Designing a nanobody against an acidic face of a phage protein

The target, a phage protein from unclassified Candidatus Gracilibacteria or perhaps one domain of it, offers a helical face where aspartates and glutamates lie among aromatic and aliphatic side chains. Covering the greasy patches means displacing water from the neighboring carboxylates, which then need other partners. All structures here are modeled, and every effect on binding is an estimate that no experiment has checked.

Target sequence: MKEAELYTNYLSKLEEALVQENMDNIDYIVETLYTSGLSENDMDKIDDILHEATLFLEFGEEEYKETALDLITDFKN

Starting nanobody: QVQLVESGGGLVQAGGSLRLSCAASGFTISDYEMWWYRQAPGKEREWVAAISRTGGLTWYADSVKGRFTISRDNAKNTVYLQMNSLKPEDTAVYYCNVRIKDDSGKRNAYWGQGTQVTVSA

Predicted starting complex, target first:
């Protein structure tokens, strides 16, 4: 699906950035997803992932990173 | 019951400023990211700005970067949108938004009724 392909591309980049703890790239990807013009329904699908990623950006705690990574894995499966 | 009430809209000349408020009740905003959206006549609702739950991170649509500032006052359970250097293309109904997870794990979007902003040339 075109919708899943869009999310998979950005979520894979987010996953890589989270693993590397590349804070600038994480912030860029979160901003890109917010500005992409996604519908309310599309945002509902990834909202939990973005929530945990933004907590990692703010606090830098491994729990937020690992939760975001788990959610990305769940979304892909 | 979750409620969001926007206020502060009005008629302003181009180049002017307005400050919008979003008063929340029925939940504590400190637990959530908050968003502003807008909808111009004949257009789809579009995202404007987002703020992290602590206010430490903010994000903006390209069309408003450098002109708009989102902020929050968790003690007052209120989110703000400071709009400077307003342009006629900023004319829209402005909505605040929160997504809250229910008992089944589904996030539900809650919207205010909106506040009209009209920017005259």
């Amino acid at each position: 699906m075109k919708e899943a392909e869009l999310y998979t591309n950005y979520l894979s980049k987010l996953e890589e950035a989270l693993v590397q703890e590349n804070m600038d790239n994480i912030d860029y990807i979160v901003e890109t997803l917010y500005t992409s013009g996604l519908s309310e329904n599309d945002m509902d699908k990834i909202d939990d992932i973005l929530h945990e990623a933004t907590l990692f950006l703010e606090f830098g705690e491994e729990e937020y990173k690992e939760t975001a990574l788990d959610l990305i894995t769940d979304f892909k499966n | 019951q979750v409620q969001l009430v926007e206020s502060g809209g009005g008629l302003v000349q181009a180049g002017g400023s307005l400050r919008l408020s979003c008063a929340a009740s029925g939940f504590t905003i400190s637990d959530y990211e908050m968003w502003w959206y807008r909808q111009a006549p004949g257009k789809e609702r579009e995202w404007v700005a987002a703020i992290s739950r602590t206010g430490g991170l903010t994000w903006y649509a390209d069309s408003v970067k450098g002109r708009f500032t989102i902020s929050r006052d968790n003690a007052k359970n209120t989110v703000y949108l400071q709009m400077n250097s307003l342009k006629p293309e900023d004319t829209a109904v402005y909505y605040c938004n929160v997504r809250i997870k229910d008992d089944s794990g589904k996030r539900n979007a809650y919207w205010g009724q909106g506040t009209q902003v009209t920017v005259s040339a």

Numbering is sequential along each chain, with no antibody scheme. Target residues are labeled as such, and all others are the nanobody's. Each mutant is compared with the parent, the best design so far.

Mutant 1. A50V in CDR2 and R107N in CDR3 go into the starting design, which has no reliable docked position and thus no contacts to assign. The pair is predicted to be damaging. The mutant is no better placed, so contacts cannot explain the loss, and both swaps are dropped.

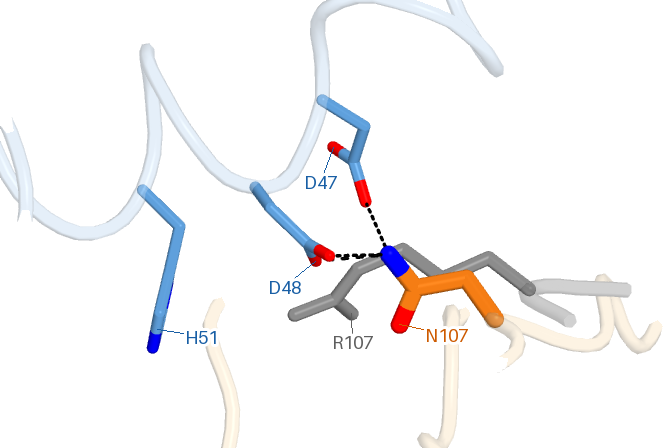
R107N near target D47, D48 and H51, with the old side chain gray, the new one orange and target residues blue. These views use one predicted model apiece and draw its polar contacts as dashes; the description keeps to bonds found in a majority of the models.

Mutant 2. W35Y shrinks an aromatic side chain in CDR1, again with no known contacts. The swap is predicted to be advantageous and gives a new parent. A credible complex appears, with Y35 against target Y34, perhaps because the bulkier indole keeps the surfaces from closing.

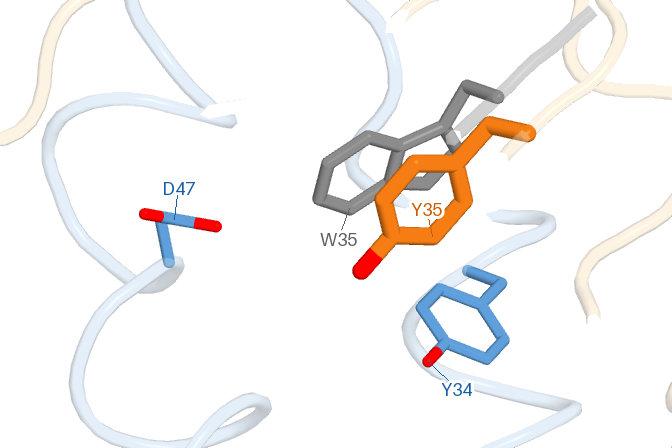
W35Y beside target Y34 and D47.

Mutant 3. Y35W, L57P and R99S come together. In the parent, Y35 rests on target Y34, L57 in CDR2 lies against target L57 and E58, and R99 in CDR3 forms salt bridges with target D44 and D47. The set is predicted to be damaging and is discarded. The docking becomes uncertain, as it was with the original W35, but proline's backbone constraint or the lost arginine could also contribute.

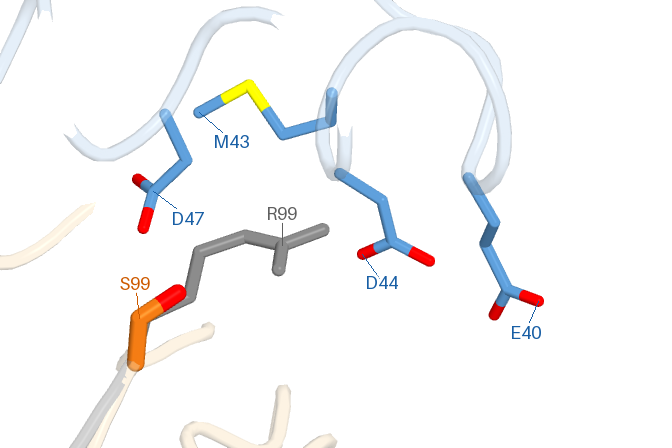
R99S, overlaid on the parent's pose, with target E40, M43, D44 and D47.

Mutant 4. R53Y, G56I and R99Y replace an arginine lying on target L55, a glycine grazing target E58, and the arginine paired with target D44 and D47. This combination is predicted to be severely damaging, and the parent stays. No dependable pose remains. Isoleucine might strain the CDR2 turn, but no single swap can be blamed.

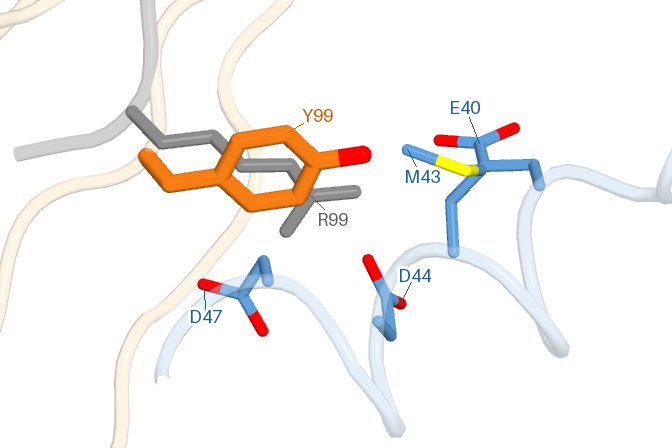
R99Y among target E40, M43, D44 and D47.

Mutant 5. W59F alters a CDR2 tryptophan that hydrogen-bonds to target D27 and covers target V30, E31, Y34 and T54. The change is predicted to be damaging, so W59 is kept. Phenylalanine covers the same residues but has no NH to offer target D27. Elsewhere L57 gains contact with target T54, while the T54 backbone lets go of target E58 and R107 leaves target H51. The indole seems to supply a polar anchor as well as bulk.

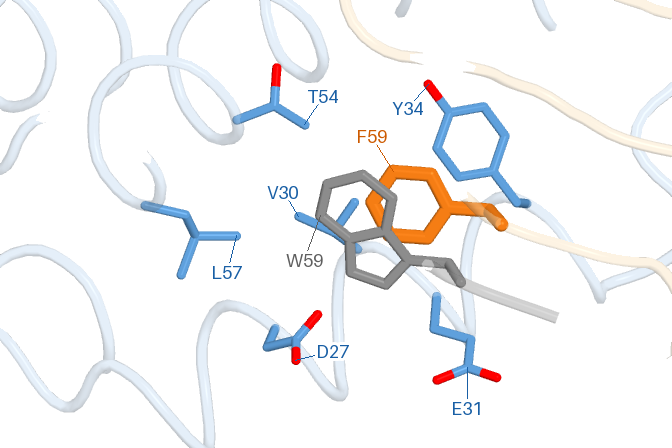
W59F with target D27, V30, E31, Y34, T54 and L57.

Mutant 6. R107Y, on its own, replaces an arginine that forms salt bridges with target D47 and D48 and leans on target H51. It is predicted to be strongly damaging and is rejected. The model no longer settles on a binding mode, suggesting that a neutral ring cannot stand in for guanidinium at these adjacent carboxylates.

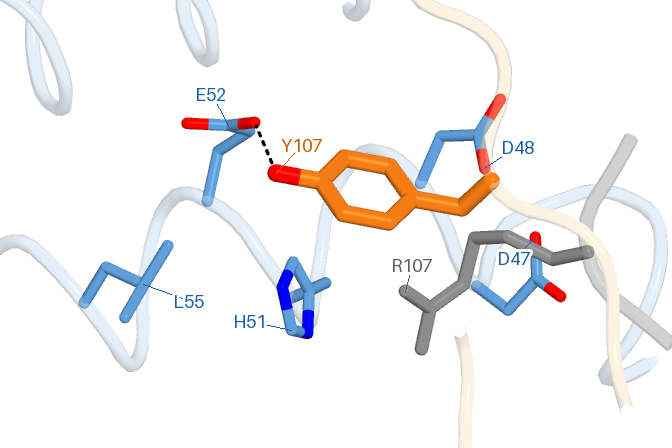
R107Y with target D47, D48, H51, E52 and L55.

Mutant 7. R99G removes the side chain that pairs with target D44 and D47. This swap is predicted to be highly damaging, and R99 stays. The complex loses its definition. Glycine gives up packing and polar contacts together and may loosen CDR3, so the result does not single out charge.

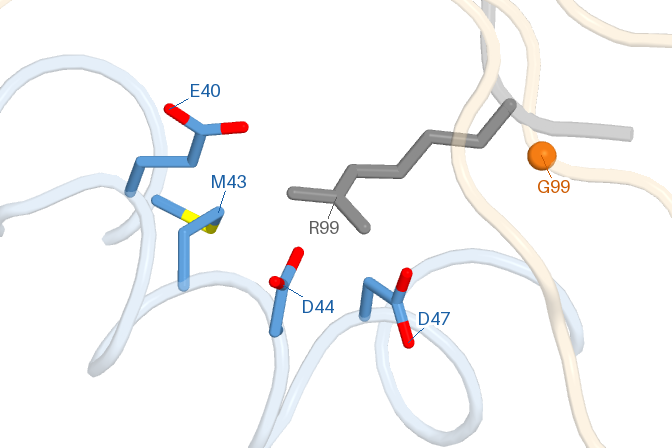
R99G near target E40, M43, D44 and D47.

Mutant 8. E33I changes a CDR1 glutamate that sits against target H51 and hydrogen-bonds to it and to target T54. In this parent the swap is predicted to be severely damaging, and it is not kept. No convincing pose survives. Isoleucine cannot make those hydrogen bonds, which the interface may depend on at this stage.

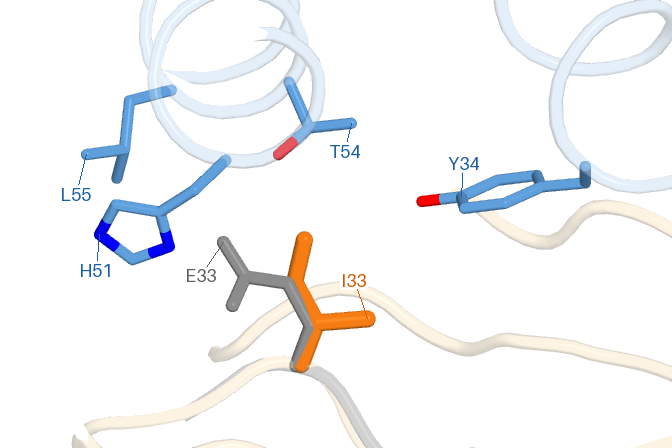
E33I, overlaid on the parent's pose, with target Y34, H51, T54 and L55.

Mutant 9. L57F enlarges the side chain lying against target L57 and E58. The mutant is predicted to be advantageous and becomes the parent. The ring keeps those neighbors and reaches target D27, and S52 now touches target E58, although E33 loses its hydrogen bond to target T54. Broader coverage is the likely benefit.

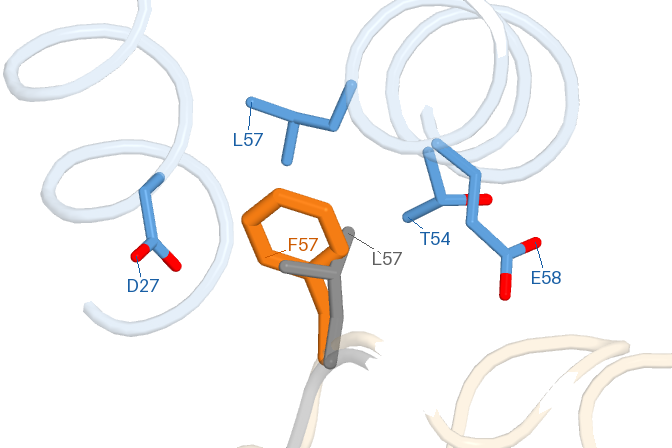
L57F with target D27, T54, L57 and E58.

Mutant 10. A50I, W59H and R107S alter the alanine against target Y34, the tryptophan bonded to target D27, and the arginine at target D47, D48 and H51. Together they are predicted to be very damaging, and none is adopted. The nanobody has no clear placement. Positions 59 and 107 have each proved sensitive alone, but the blame here cannot be divided.

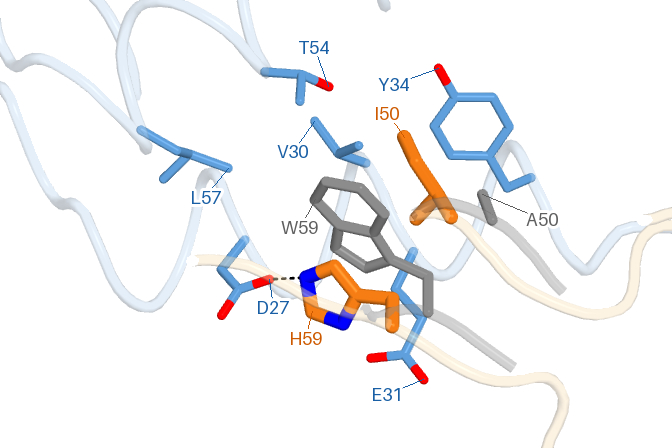
W59H and A50I with target D27, V30, E31, Y34, T54 and L57.

Mutant 11. F57V trims the ring touching target D27, L57 and E58, while R107K changes the cation paired with target D47 and D48. The pair is predicted to be strongly damaging, leaving the parent in place. Docking is unresolved even though the charge is preserved. Lysine may lack the reach and geometry of guanidinium, valine may be too short, or both.

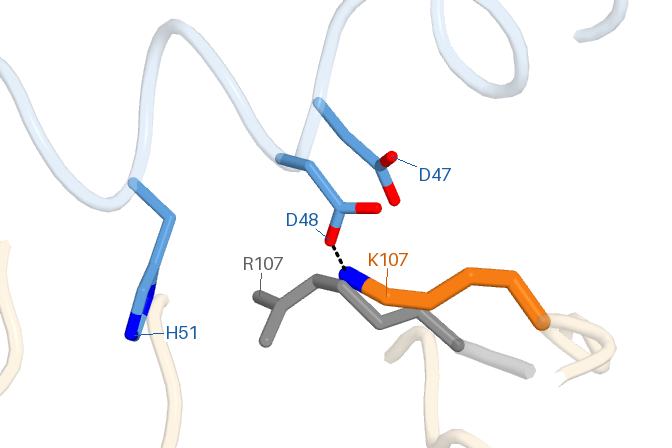
R107K beside target D47, D48 and H51.

Mutant 12. A50Y and R107Y put aromatic rings in place of the methyl on target Y34 and the arginine at target D47, D48 and H51. They are predicted to be severely damaging and are dropped. Again there is no trustworthy pose. R107Y alone had a similar effect in an earlier parent, so little is learned about A50Y.

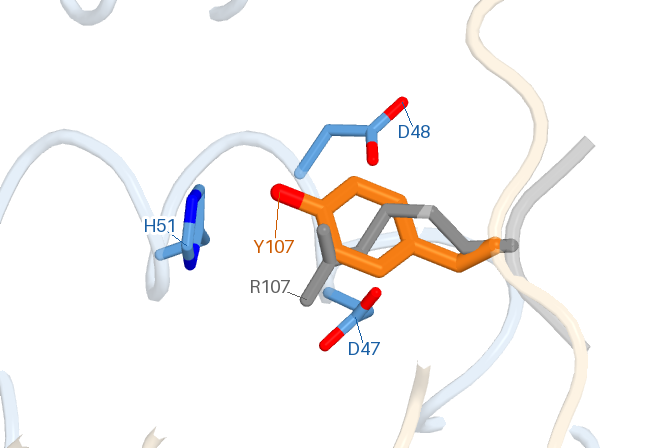
R107Y, overlaid on the parent's pose, with target D47, D48 and H51.

Mutant 13. Y32V replaces a CDR1 tyrosine that has no consistent contact with the target. It is predicted to be tolerated, with essentially no change, and the parent retains Y32. Valine makes no lasting contact either, so this side chain probably lies outside the interface.

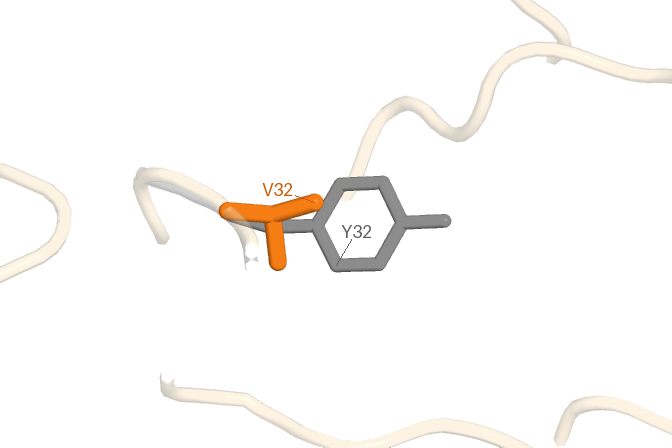
Y32V, with no target residue near enough to draw.

Mutant 14. R53T shortens a residue whose side chain lies across target L55 and F59 and whose backbone hydrogen-bonds to target E58. This is predicted to be advantageous and is carried forward. Threonine gives up the packing but keeps the backbone bond and adds a side-chain bond to target E58. The G56 backbone also engages that glutamate, and E33 regains target T54. A compact residue may help the loop settle around the carboxylate.

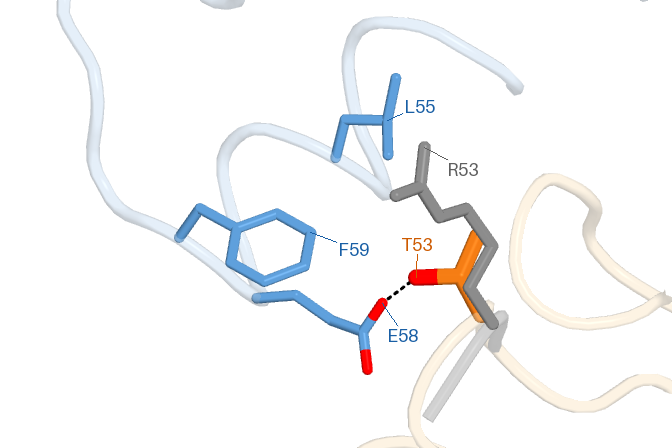
R53T with target L55, E58 and F59.

Mutant 15. D31E, E33I and G56S change an aspartate brushing target H51, the glutamate bonded to target H51 and T54, and the glycine whose backbone binds target E58. The trio is predicted to be advantageous and forms the new parent. E31 makes a backbone hydrogen bond to target H51, I33 nestles against target H51 and T54, and S56 only skims target E58. E33I was costly in mutant 8, so its effect apparently depends on context, whether the accompanying swaps or the F57 and T53 acquired since.

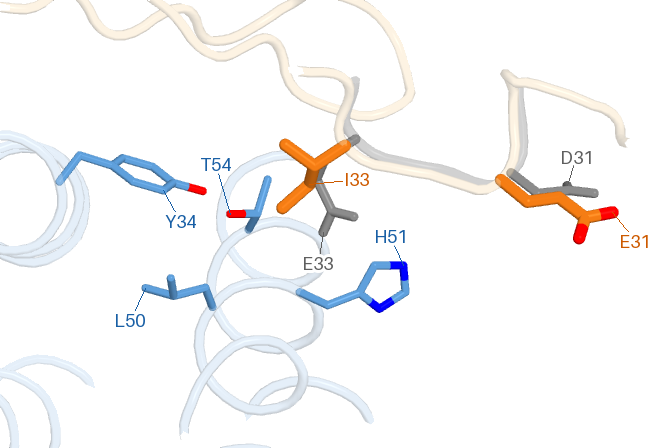
E33I and D31E with target Y34, L50, H51 and T54.

Mutant 16. R99Y is tried alone. The arginine now hydrogen-bonds to the backbone of target E40, lies along target M43 and D47, and forms a salt bridge with target D44. The swap is predicted to be tolerated, with no real gain, and the parent stands. Tyrosine rests on target M43, D44 and D47, and this packing seems to offset the lost polar contacts. Given the glycine result, size may matter more than charge here.

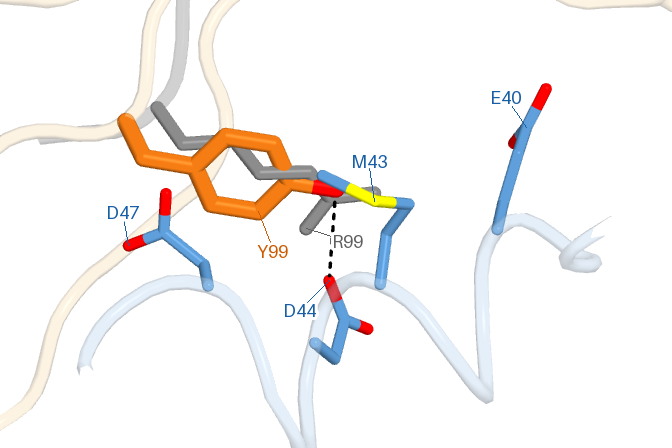
R99Y against target E40, M43, D44 and D47.

Mutant 17. T53L replaces the threonine that binds target E58 through both backbone and side chain. Leucine is predicted to be tolerated, leaving the design about level, and T53 stays. The backbone bond persists, and contact with target L55 appears to compensate for the missing hydroxyl.

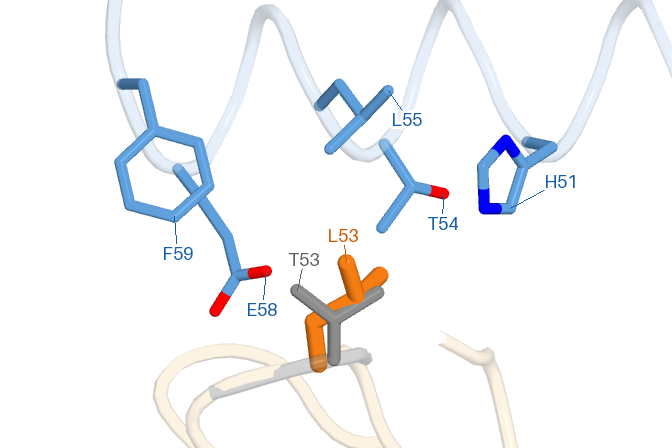
T53L with target H51, T54, L55, E58 and F59.

Mutant 18. I33A cuts back the side chain resting on target H51 and T54. The truncation is predicted to be damaging, so I33 is retained. Alanine has no persistent target contact, and T53 loses its side-chain bond to target E58. Position 33 probably needs enough length to reach the helix.

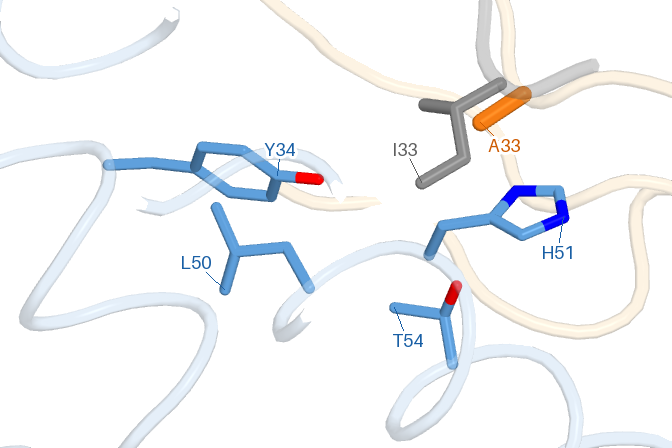
I33A with target Y34, L50, H51 and T54.

Mutant 19. Y35R and R99Y exchange residue types between CDR1 and CDR3. In the parent, Y35 hydrogen-bonds to target Y34 and touches target M43, while R99 engages target E40, M43, D44 and D47. The exchange is predicted to be advantageous and is kept. R35 preserves the tyrosine's contacts and adds a salt bridge to target D47. Y99 lies on target M43, D44 and D47 and hydrogen-bonds to the backbone and side chain of target D44. R107 gains packing and a hydrogen bond at target H51, while W47 leaves target T35. Since R99Y alone was neutral in this parent, the gain likely comes from R35, by itself or with Y99.

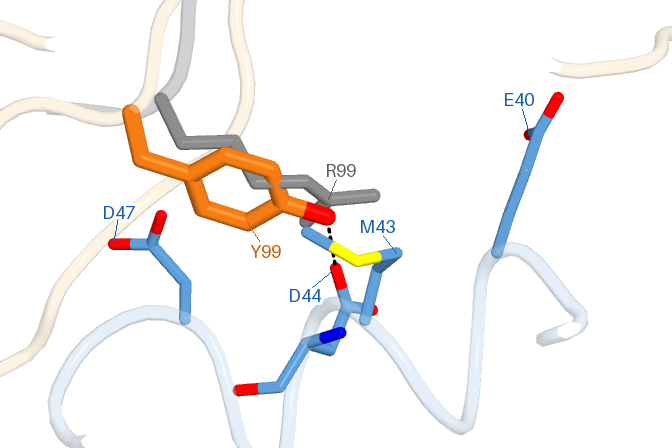
R99Y with target E40, M43, D44 and D47.

Mutant 19 is the best design overall. It carries D31E, E33I, W35R, R53T, G56S, L57F and R99Y, has a confidently modeled interface, and is predicted to bind far better than the start.

Final nanobody: QVQLVESGGGLVQAGGSLRLSCAASGFTISEYIMRWYRQAPGKEREWVAAISTTGSFTWYADSVKGRFTISRDNAKNTVYLQMNSLKPEDTAVYYCNVYIKDDSGKRNAYWGQGTQVTVSA

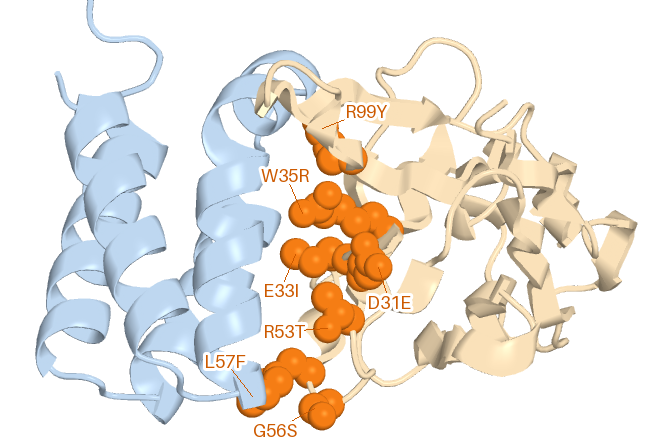
The final complex, with the target pale blue, the nanobody pale orange and the side chains changed from the start as orange spheres.

For this target, the predictions favor arginines aimed at the acidic center and aromatic rings on either side. Target D47 pairs with R35 and R107, and the latter also contacts target D48 and H51. Position 99 suits a large side chain capable of hydrogen bonding, arginine or tyrosine, over target M43 and D44. Position 59 favors tryptophan, which covers target V30, E31, Y34 and T54 while donating to target D27, and position 57 prefers phenylalanine to leucine.

Target E58 is met by hydrogen bonds from S52, T53 and T54, though leucine also serves at 53. Isoleucine at 33 fits against target H51 and T54, but only in the later setting. The framework contributes too, although it was never varied: W47 joins A50 on target Y34, R45 and W111 meet target E40, and Y60 and K65 meet target E31.

The predictions argue against replacing R107, stripping position 99 or 33 to a minimal side chain, removing the hydrogen-bond donor at 59, or returning to tryptophan at 35. Larger residues at 50 appeared only in losing combinations, so their own effect remains unknown.